Designing a minibinder against a Streptomyces DUF4365 protein

The target was a DUF4365 domain-containing protein from Streptomyces.

Target sequence: MMEQLQEGYVSSVAASAGCSAEVIGKDTFGVDVQFIRPAATHLGQEGLLFAQLKCTTQVVPDRSTKSFQYRFSKREYFEGLAASRSYPKKILIVMTVPYEQLGWTEVVNGGLLVKRECYWAHLEGQTSKLVKPVIDVPTENIFDANALIKIMERQDRGELLDG

Starting binder: NEAIIRALLRLREVVRRAIGAVQKMINRVEQIIDRDPGDRRAKRILELLEDIQEMLIEAFQEANKLLPSQ

In silico complex, binder last:
């Protein structure tokens, strides 16, 4: 059920960024979502970005800190994200979710609040010897429409995604 | 030449759809291997699918480059 909440979040963010999000799988070691940026003109470039989606109720990030830790339940998730690839890049998207299911959404004045946020990380080149790897997710890496636009633009230019 | 441009646009579209479909197959085979790590046939299929995916991604990128403007 948390995965469904996150799919709604990332689909909404993708729409705001002018992209589509195609859900490819759930709870897989591979790619959970493919983001597609359409060409701006009929001759323009299209873009692709892969993502692995994860949810947690165990972390409430303190925005005064630089990062929070996420532990993978299986090493294979980490390995797929850490593996070298030239294109498309594959990012991790972690959603922090309230423990109480009724609190996952709230209708507020003028909108629907989906709690709490997704954060993103690009793990390519990282290593770990742990059976259940732990990584740092920067608290500044909020996954919103501007983040998705910037990630895909940086990929198109061959730049580091965290920049 | 408009005929070549239309062919490139169609190729990119078909290849993009194939990338998605192949990724779904990769995900399913990876689940099979997770449940049975000794399944040699599944591992061979995964290698083939990953090779196909690499070729499709290269075709997608080449089609993007061959279109005449950005």
């Amino acid at each position: 059920m948390m995965e469904q909440l996150q799919e709604g979040y990332v689909s909404s963010v993708a729409a705001s960024a002018g992209c589509s999000a195609e859900v490819i799988g759930k709870d897989t070691f591979g790619v959970d979502v493919q983001f597609i940026r359409p060409a701006a003109t009929h001759l323009g470039q299209e873009g692709l970005l892969f993502a692995q989606l994860k949810c947690t109720t165990q972390v409430v990030p303190d925005r005064s800190t630089k990062s929070f830790q996420y532990r993978f339940s299986k090493r294979e998730y980490f390995e797929g994200l850490a593996a070298s690839r030239s294109y498309p890049k594959k990012i991790l998207i972690v959603m922090t979710v309230p423990y109480e299911q009724l609190g996952w959404t709230e209708v507020v004045n003028g909108g629907l609040l989906v709690k709490r946020e997704c954060y993103w990380a690009h793990l390519e080149g990282q290593t770990s010897k742990l059976v259940k790897p732990v990584i740092d997710v920067p608290t500044e890496n909020i996954f919103d429409a501007n983040a998705l636009i910037k990630i895909m633009e940086r990929q198109d230019r061959g730049e580091l995604l965290d920049g | 030449n408009e005929a070549i441009i239309r062919a490139l646009l169609r190729l990119r579209e078909v290849v993009r759809r194939a990338i998605g479909a192949v990724q779904k197959m990769i995900n399913r085979v990876e689940q099979i291997i997770d449940r049975d790590p000794g399944d040699r046939r599944a591992k061979r299929i995964l290698e083939l699918l990953e090779d196909i995916q690499e070729m499709l991604i290269e075709a997608f990128q080449e089609a993007n480059k061959l279109l005449p403007s950005q």

All structures and binding outcomes here were computed, and none was measured.

The first variant combined E to K at position 30 with D to F at position 34, giving a predicted gain. In the binder's first helix, E30 had hydrogen-bonded to the backbone of target G30, while D34 had touched target F29 and formed a salt bridge with K74. Now K30 lay against F29, and F34 against F29, K74 and E76. Covering the target's aromatic ring may have outweighed the lost polar bonds. Both replacements entered the parent sequence, the best design so far.

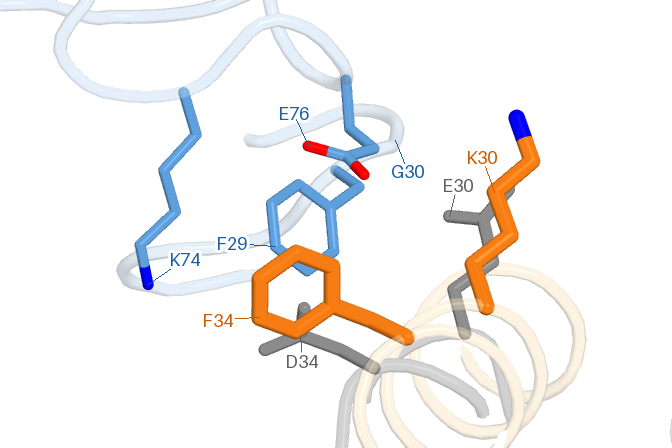
D34F and E30K beside target F29, G30, K74 and E76, with old side chains gray, new ones orange and target residues blue. The close-ups each come from a single predicted structure, whose polar contacts are dashed; a bond that most other predictions lack is treated as absent in the text.

L to H at position 9, with P to Q at position 68, brought a large predicted gain. Binder L9 had only grazed target H42 and L43, whereas H9 rested on H42 and hydrogen-bonded to its backbone, which a leucine side chain cannot do. Q68, in the second helix, made only light contact, as the proline had. Binder I5 and L67 also settled against this target loop, suggesting a better fit for both helices. The pair was carried forward.

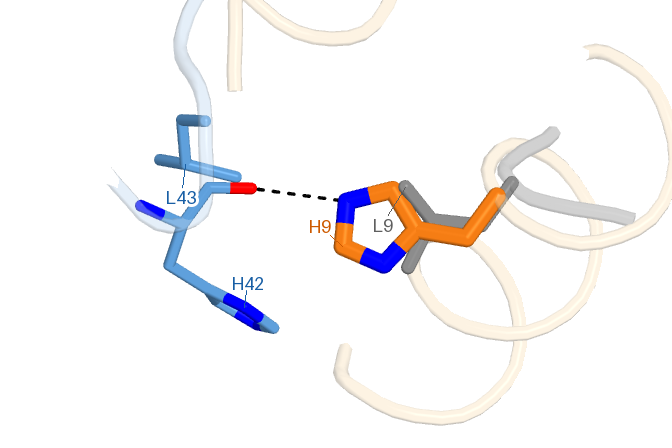
L9H beside target H42 and L43.

With R to K at position 28 and K to N at position 43, the variant scored far below the parent sequence. No reliable binding pose emerged. Neither binder residue had been in steady contact with the target, so the contacts do not explain the loss.

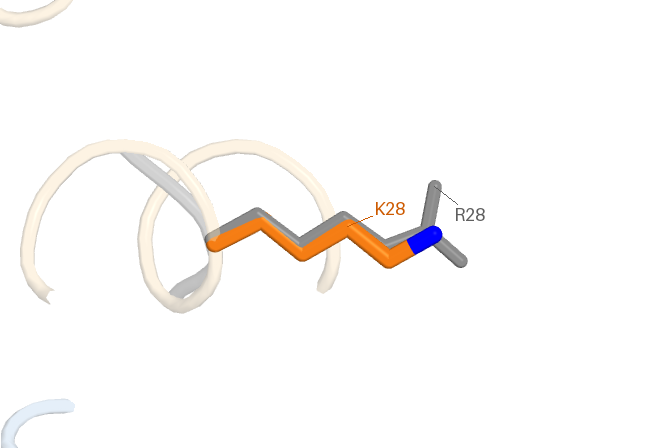
R28K on the parent's pose, with no target residue close enough to draw.

G to I at position 20 and L to M at position 67 produced a large predicted loss, with no dependable pose. Binder G20 had sat just within reach of target I24 and Q34, and L67 had leaned on target L43. A branched side chain may not fit in the glycine's place, though either replacement could have been responsible.

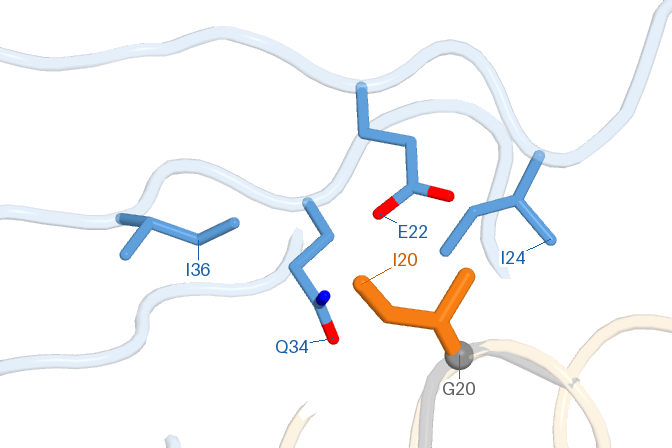
G20I on the parent's pose, near target E22, I24, Q34 and I36.

N to T at position 27 weakened the modelled interaction. Binder N27 had nestled against target T28 and G30 and hydrogen-bonded to the backbone of V31. Threonine only brushed target I24, G25 and D32, and binder I19 lost target F50. The shorter side chain probably could not reach the backbone as asparagine's amide had, and N27 stayed.

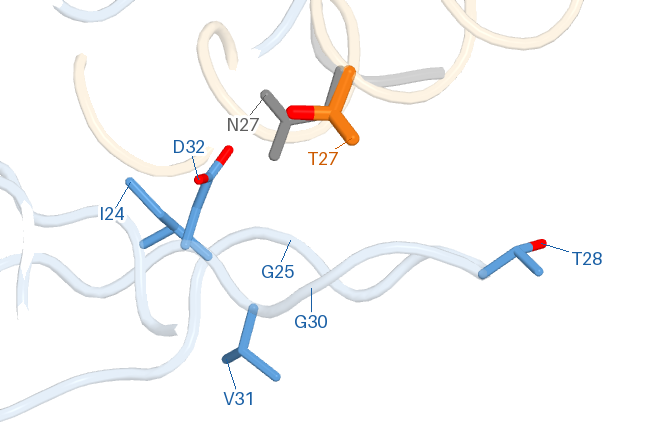
N27T among target I24, G25, T28, G30, V31 and D32.

The variant with R to E at position 16 and I to V at position 57 scored far below its parent. Binder R16 had lain across target I36 and L48 and formed a salt bridge with E46. In a different pose, E16 paired with target R85 and K90, but sat near the like charge of D32. Binder position 57 left target Y87 and P88 for faint contact with E22 and I24. Reversing the charge beside E46 plausibly drove the rearrangement, although it was not tested alone.

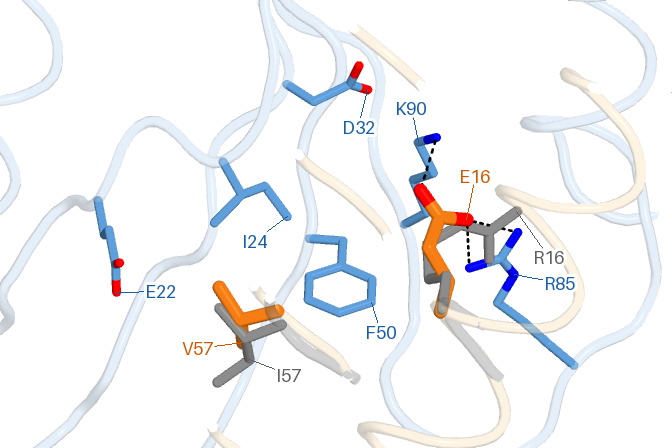
R16E and I57V, with the binders superimposed, near target E22, I24, D32, F50, R85 and K90.

K to R at position 24 plus N to M at position 27 made the modelled interaction much weaker. Binder R24 kept lysine's contact with target I24 and added a hydrogen bond to its backbone. M27, whose side chain has no hydrogen bond donor, gave up the bond to target V31 and lay against G25 and D32. Binder I5, I19 and Q23 each lost a partner, so the disturbance apparently ran along the first helix.

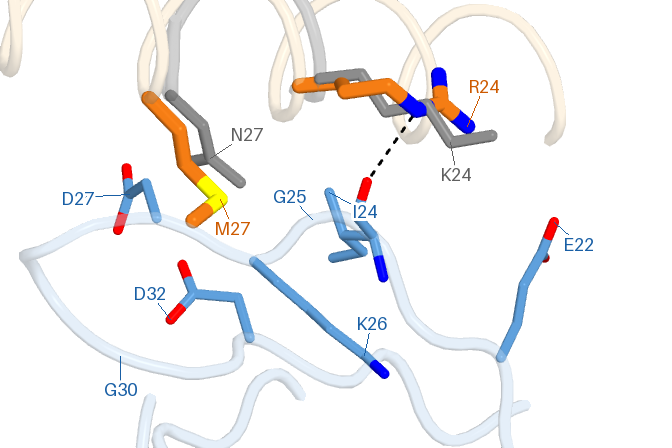
N27M and K24R near target I24, G25, G30 and D32.

D to N at position 39, together with Q back to P at position 68, led to a large predicted loss. Binder position 39, in a loop, had no steady target contact either way. P68 grazed target G44, while binder H9 lost its hydrogen bond to target H42 and binder L67 left target L43. Proline lacks a backbone NH and may have distorted the end of the second helix.

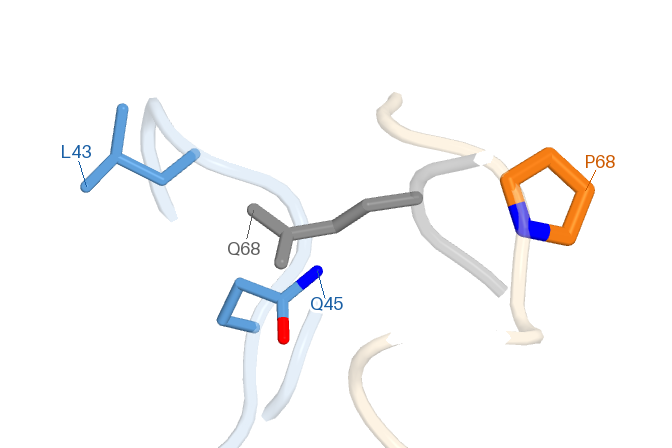
Q68P beside target L43 and Q45.

G to S at position 20 with L to F at position 67 also scored far below the parent sequence, and the binder could not be placed reliably. Even serine might crowd the space by target Q34, or phenylalanine might fit poorly against target L43. The variant could not distinguish these possibilities.

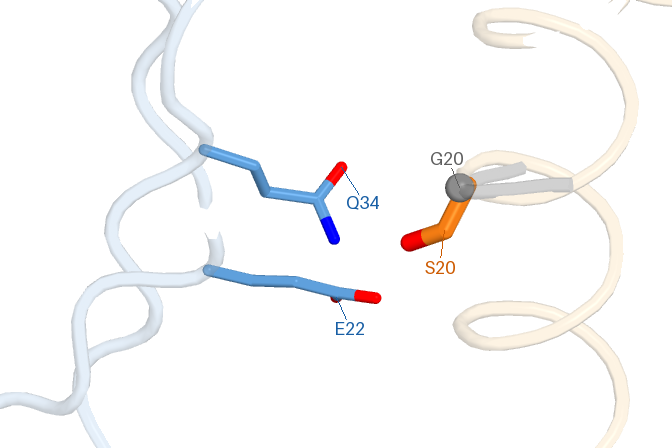
G20S on the parent's pose, near target E22 and Q34.

K to Q at position 24 was enough for a large predicted loss. Glutamine still touched target I24, but binder I19 lost target F50, binder Q23 lost V31 and binder N27 lost T28. New hydrogen bonds from binder N27 and Q68 did not compensate. Lysine's charge may suit the acidic target E22 nearby, although their salt bridge in the starting design was absent from the parent.

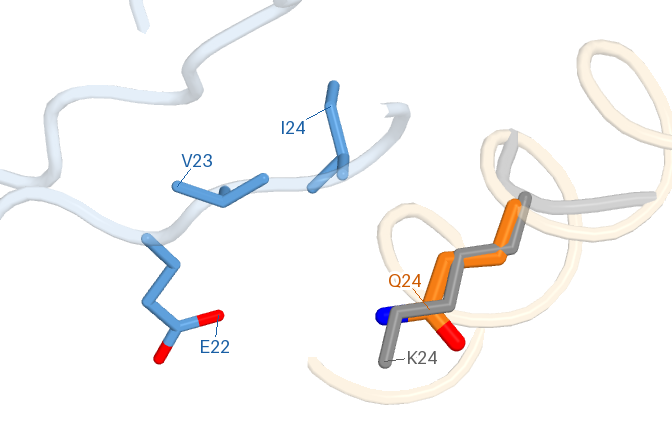
K24Q beside target E22, V23 and I24.

I to A at position 57 strengthened the modelled interaction. In the second helix, isoleucine had pressed against target Y87 and P88, and alanine kept only Y87. Elsewhere, binder Q23 reached target F50, and binder Q68 formed a backbone-to-backbone hydrogen bond with target L43. Less bulk may have let the binder seat more comfortably. A57 joined the parent sequence.

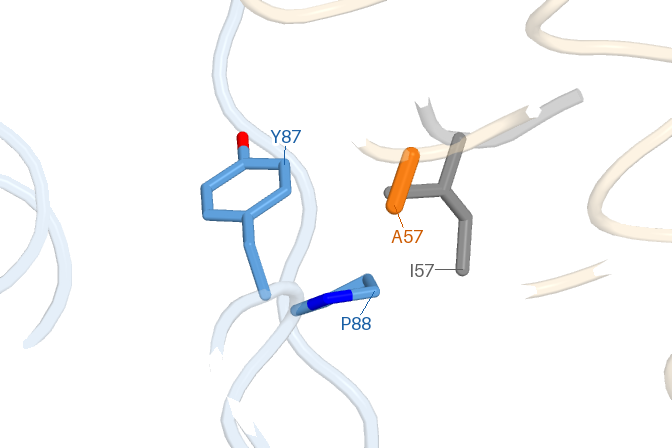
I57A beside target Y87 and P88.

D to N at position 39, this time alone, left the modelled interaction essentially unchanged. The binder's loop residue still had no steady partner, though binder Q31 lost contact with target F29. This pointed to proline 68 as the likelier cause of the earlier loss involving N39. The parent kept D39.

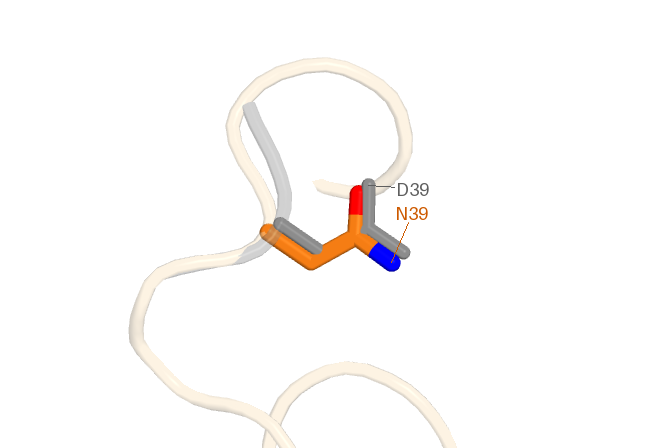
D39N, with no target residue close enough to draw.

N to S at position 1 and G to F at position 20 gave a large predicted loss. The binder's first residue had no steady contact before or after. G20 had only skimmed target Q34, whereas F20 reached I36 and L48, and the pose shifted. Binder I5 lost target H42, binder H9 lost its hydrogen bond there, and binder I19 lost target L48.

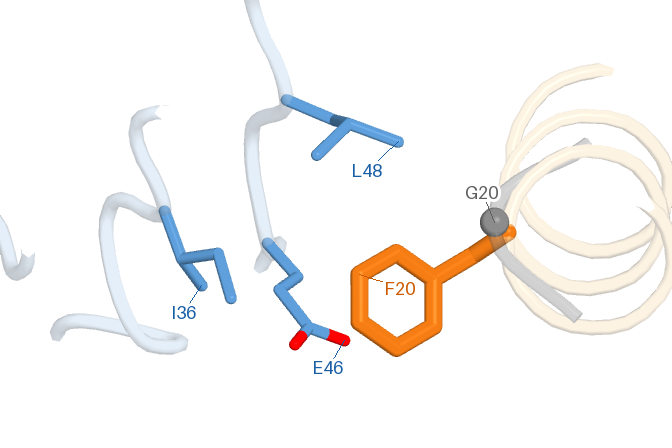
G20F from the N1S/G20F variant, with the binders superimposed, near target I36, E46 and L48.

G to F at position 20 by itself likewise scored far below the parent. The ring met target I36 and E46, and the pose again moved, costing the H9 hydrogen bond and the binder's Q23 and N27 contacts with target V31 and T28, respectively. The first helix probably passes too close to the target here for a bulky side chain, consistent with the losses in the isoleucine and serine variants.

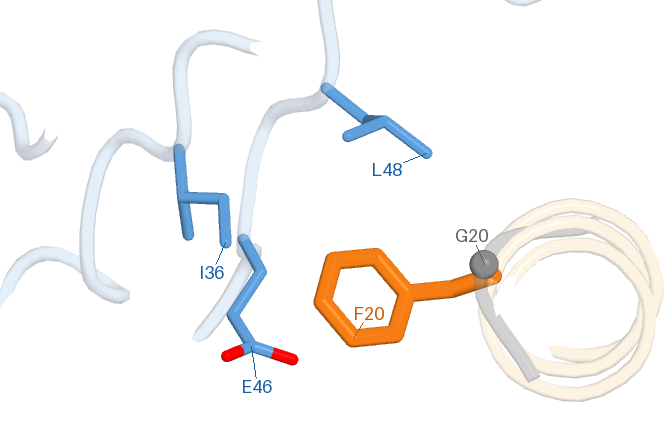
G20F alone, with the binders superimposed, near target I36, E46 and L48.

For N to R at position 27 with N to S at position 64, the predicted loss was large and the pose unresolved. Binder N27 had bonded to the backbone of target V31, and binder N64 to that of E46 while touching Q45. A longer and a shorter side chain may each have missed the geometry that asparagine provided.

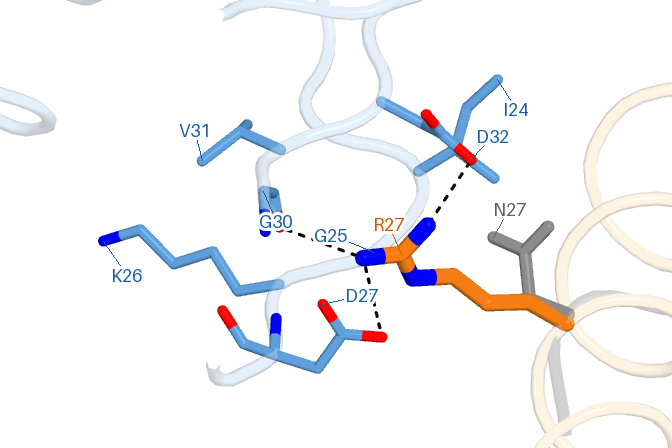
N27R near target I24, G25, D27, G30, V31 and D32.

The modelled interaction became much weaker with Q to R at position 31 and F to M at position 60, and no trustworthy pose remained. Binder Q31 had touched target F29 and hydrogen-bonded to the backbone of D27. Binder F60 had spanned target E46, L48 and Y87, a surface that flexible methionine might cover less well than a flat ring.

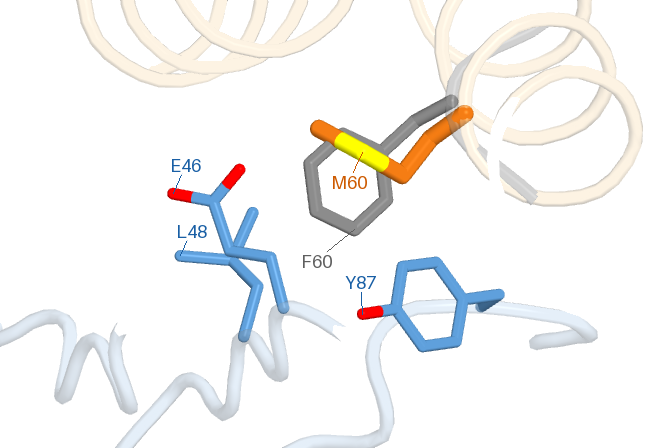
F60M from the Q31R/F60M variant, beside target E46, L48 and Y87.

R to E at position 12, paired with L to M at position 67, scored far below the parent and yielded no reliable pose. Binder R12 had formed a salt bridge with target E46 and a hydrogen bond to the backbone of G44. Glutamate would be expected to lose both and repel E46, though altered packing of binder position 67 on target L43 could also have contributed.

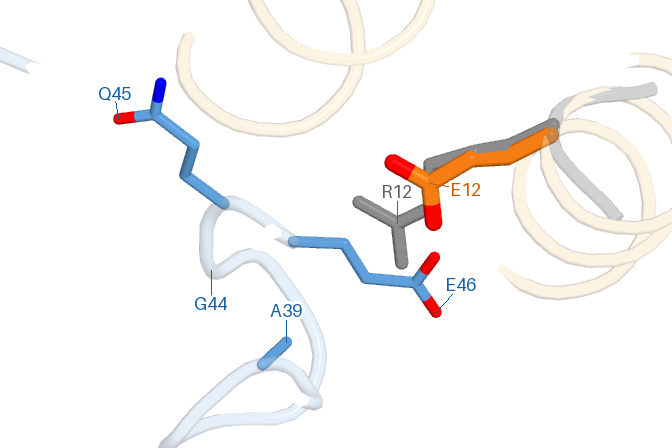
R12E on the parent's pose, near target A39, G44, Q45 and E46.

K to R at position 30 with F to M at position 60 resulted in a large predicted loss and an uncertain pose. Binder K30 had rested on target F29 near the like charge of K90, and arginine preserved that charge. Since both M60 variants fared badly, losing the ring against target L48 and Y87 was the likelier cause, though it was never isolated.

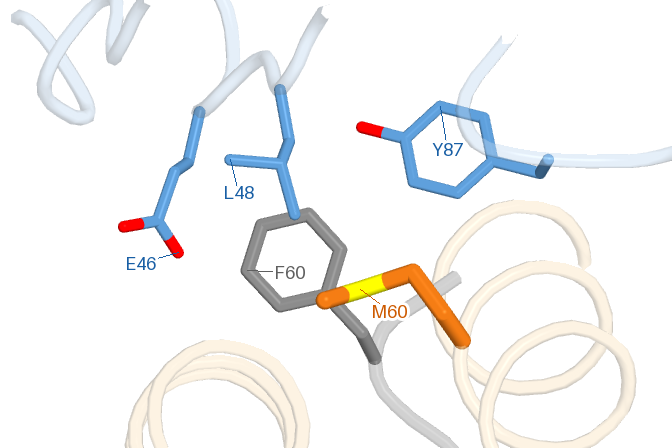
F60M from the K30R/F60M variant, beside target E46, L48 and Y87.

The best design overall was the variant that introduced A57, which also carried H9, K30, F34 and Q68. It scored far above the starting binder, with a confidently predicted interface.

Final binder: NEAIIRALHRLREVVRRAIGAVQKMINRVKQIIFRDPGDRRAKRILELLEDIQEMLAEAFQEANKLLQSQ

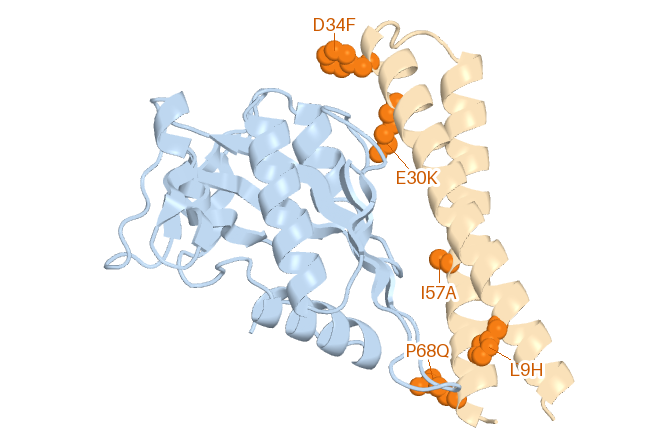
The final complex, with the target pale blue, the binder pale orange and side chains that differ from the start as orange spheres.

Against this target, the predictions favor positive binder residues R12 and R16 at target E46, with nonpolar I19 and aromatic F60 covering the surface formed by target L48, F50 and Y87. They favor binder H9, N27 and N64 as hydrogen bond partners for the target backbone at H42, V31 and E46. The best design also placed K30 and F34 against target F29, and I5 and L67 against target L43, though these were not tested individually.

Single replacements gave the clearest evidence, favoring glycine over phenylalanine at binder position 20, lysine over glutamine at 24, asparagine over threonine at 27 and alanine over isoleucine at 57. Paired replacements suggest avoiding acidic residues at 12 and 16, methionine at 60 and proline at 68. Above all, the predictions favor side chains that leave the existing pose intact, since new contacts made by shifting the binder came with large predicted losses.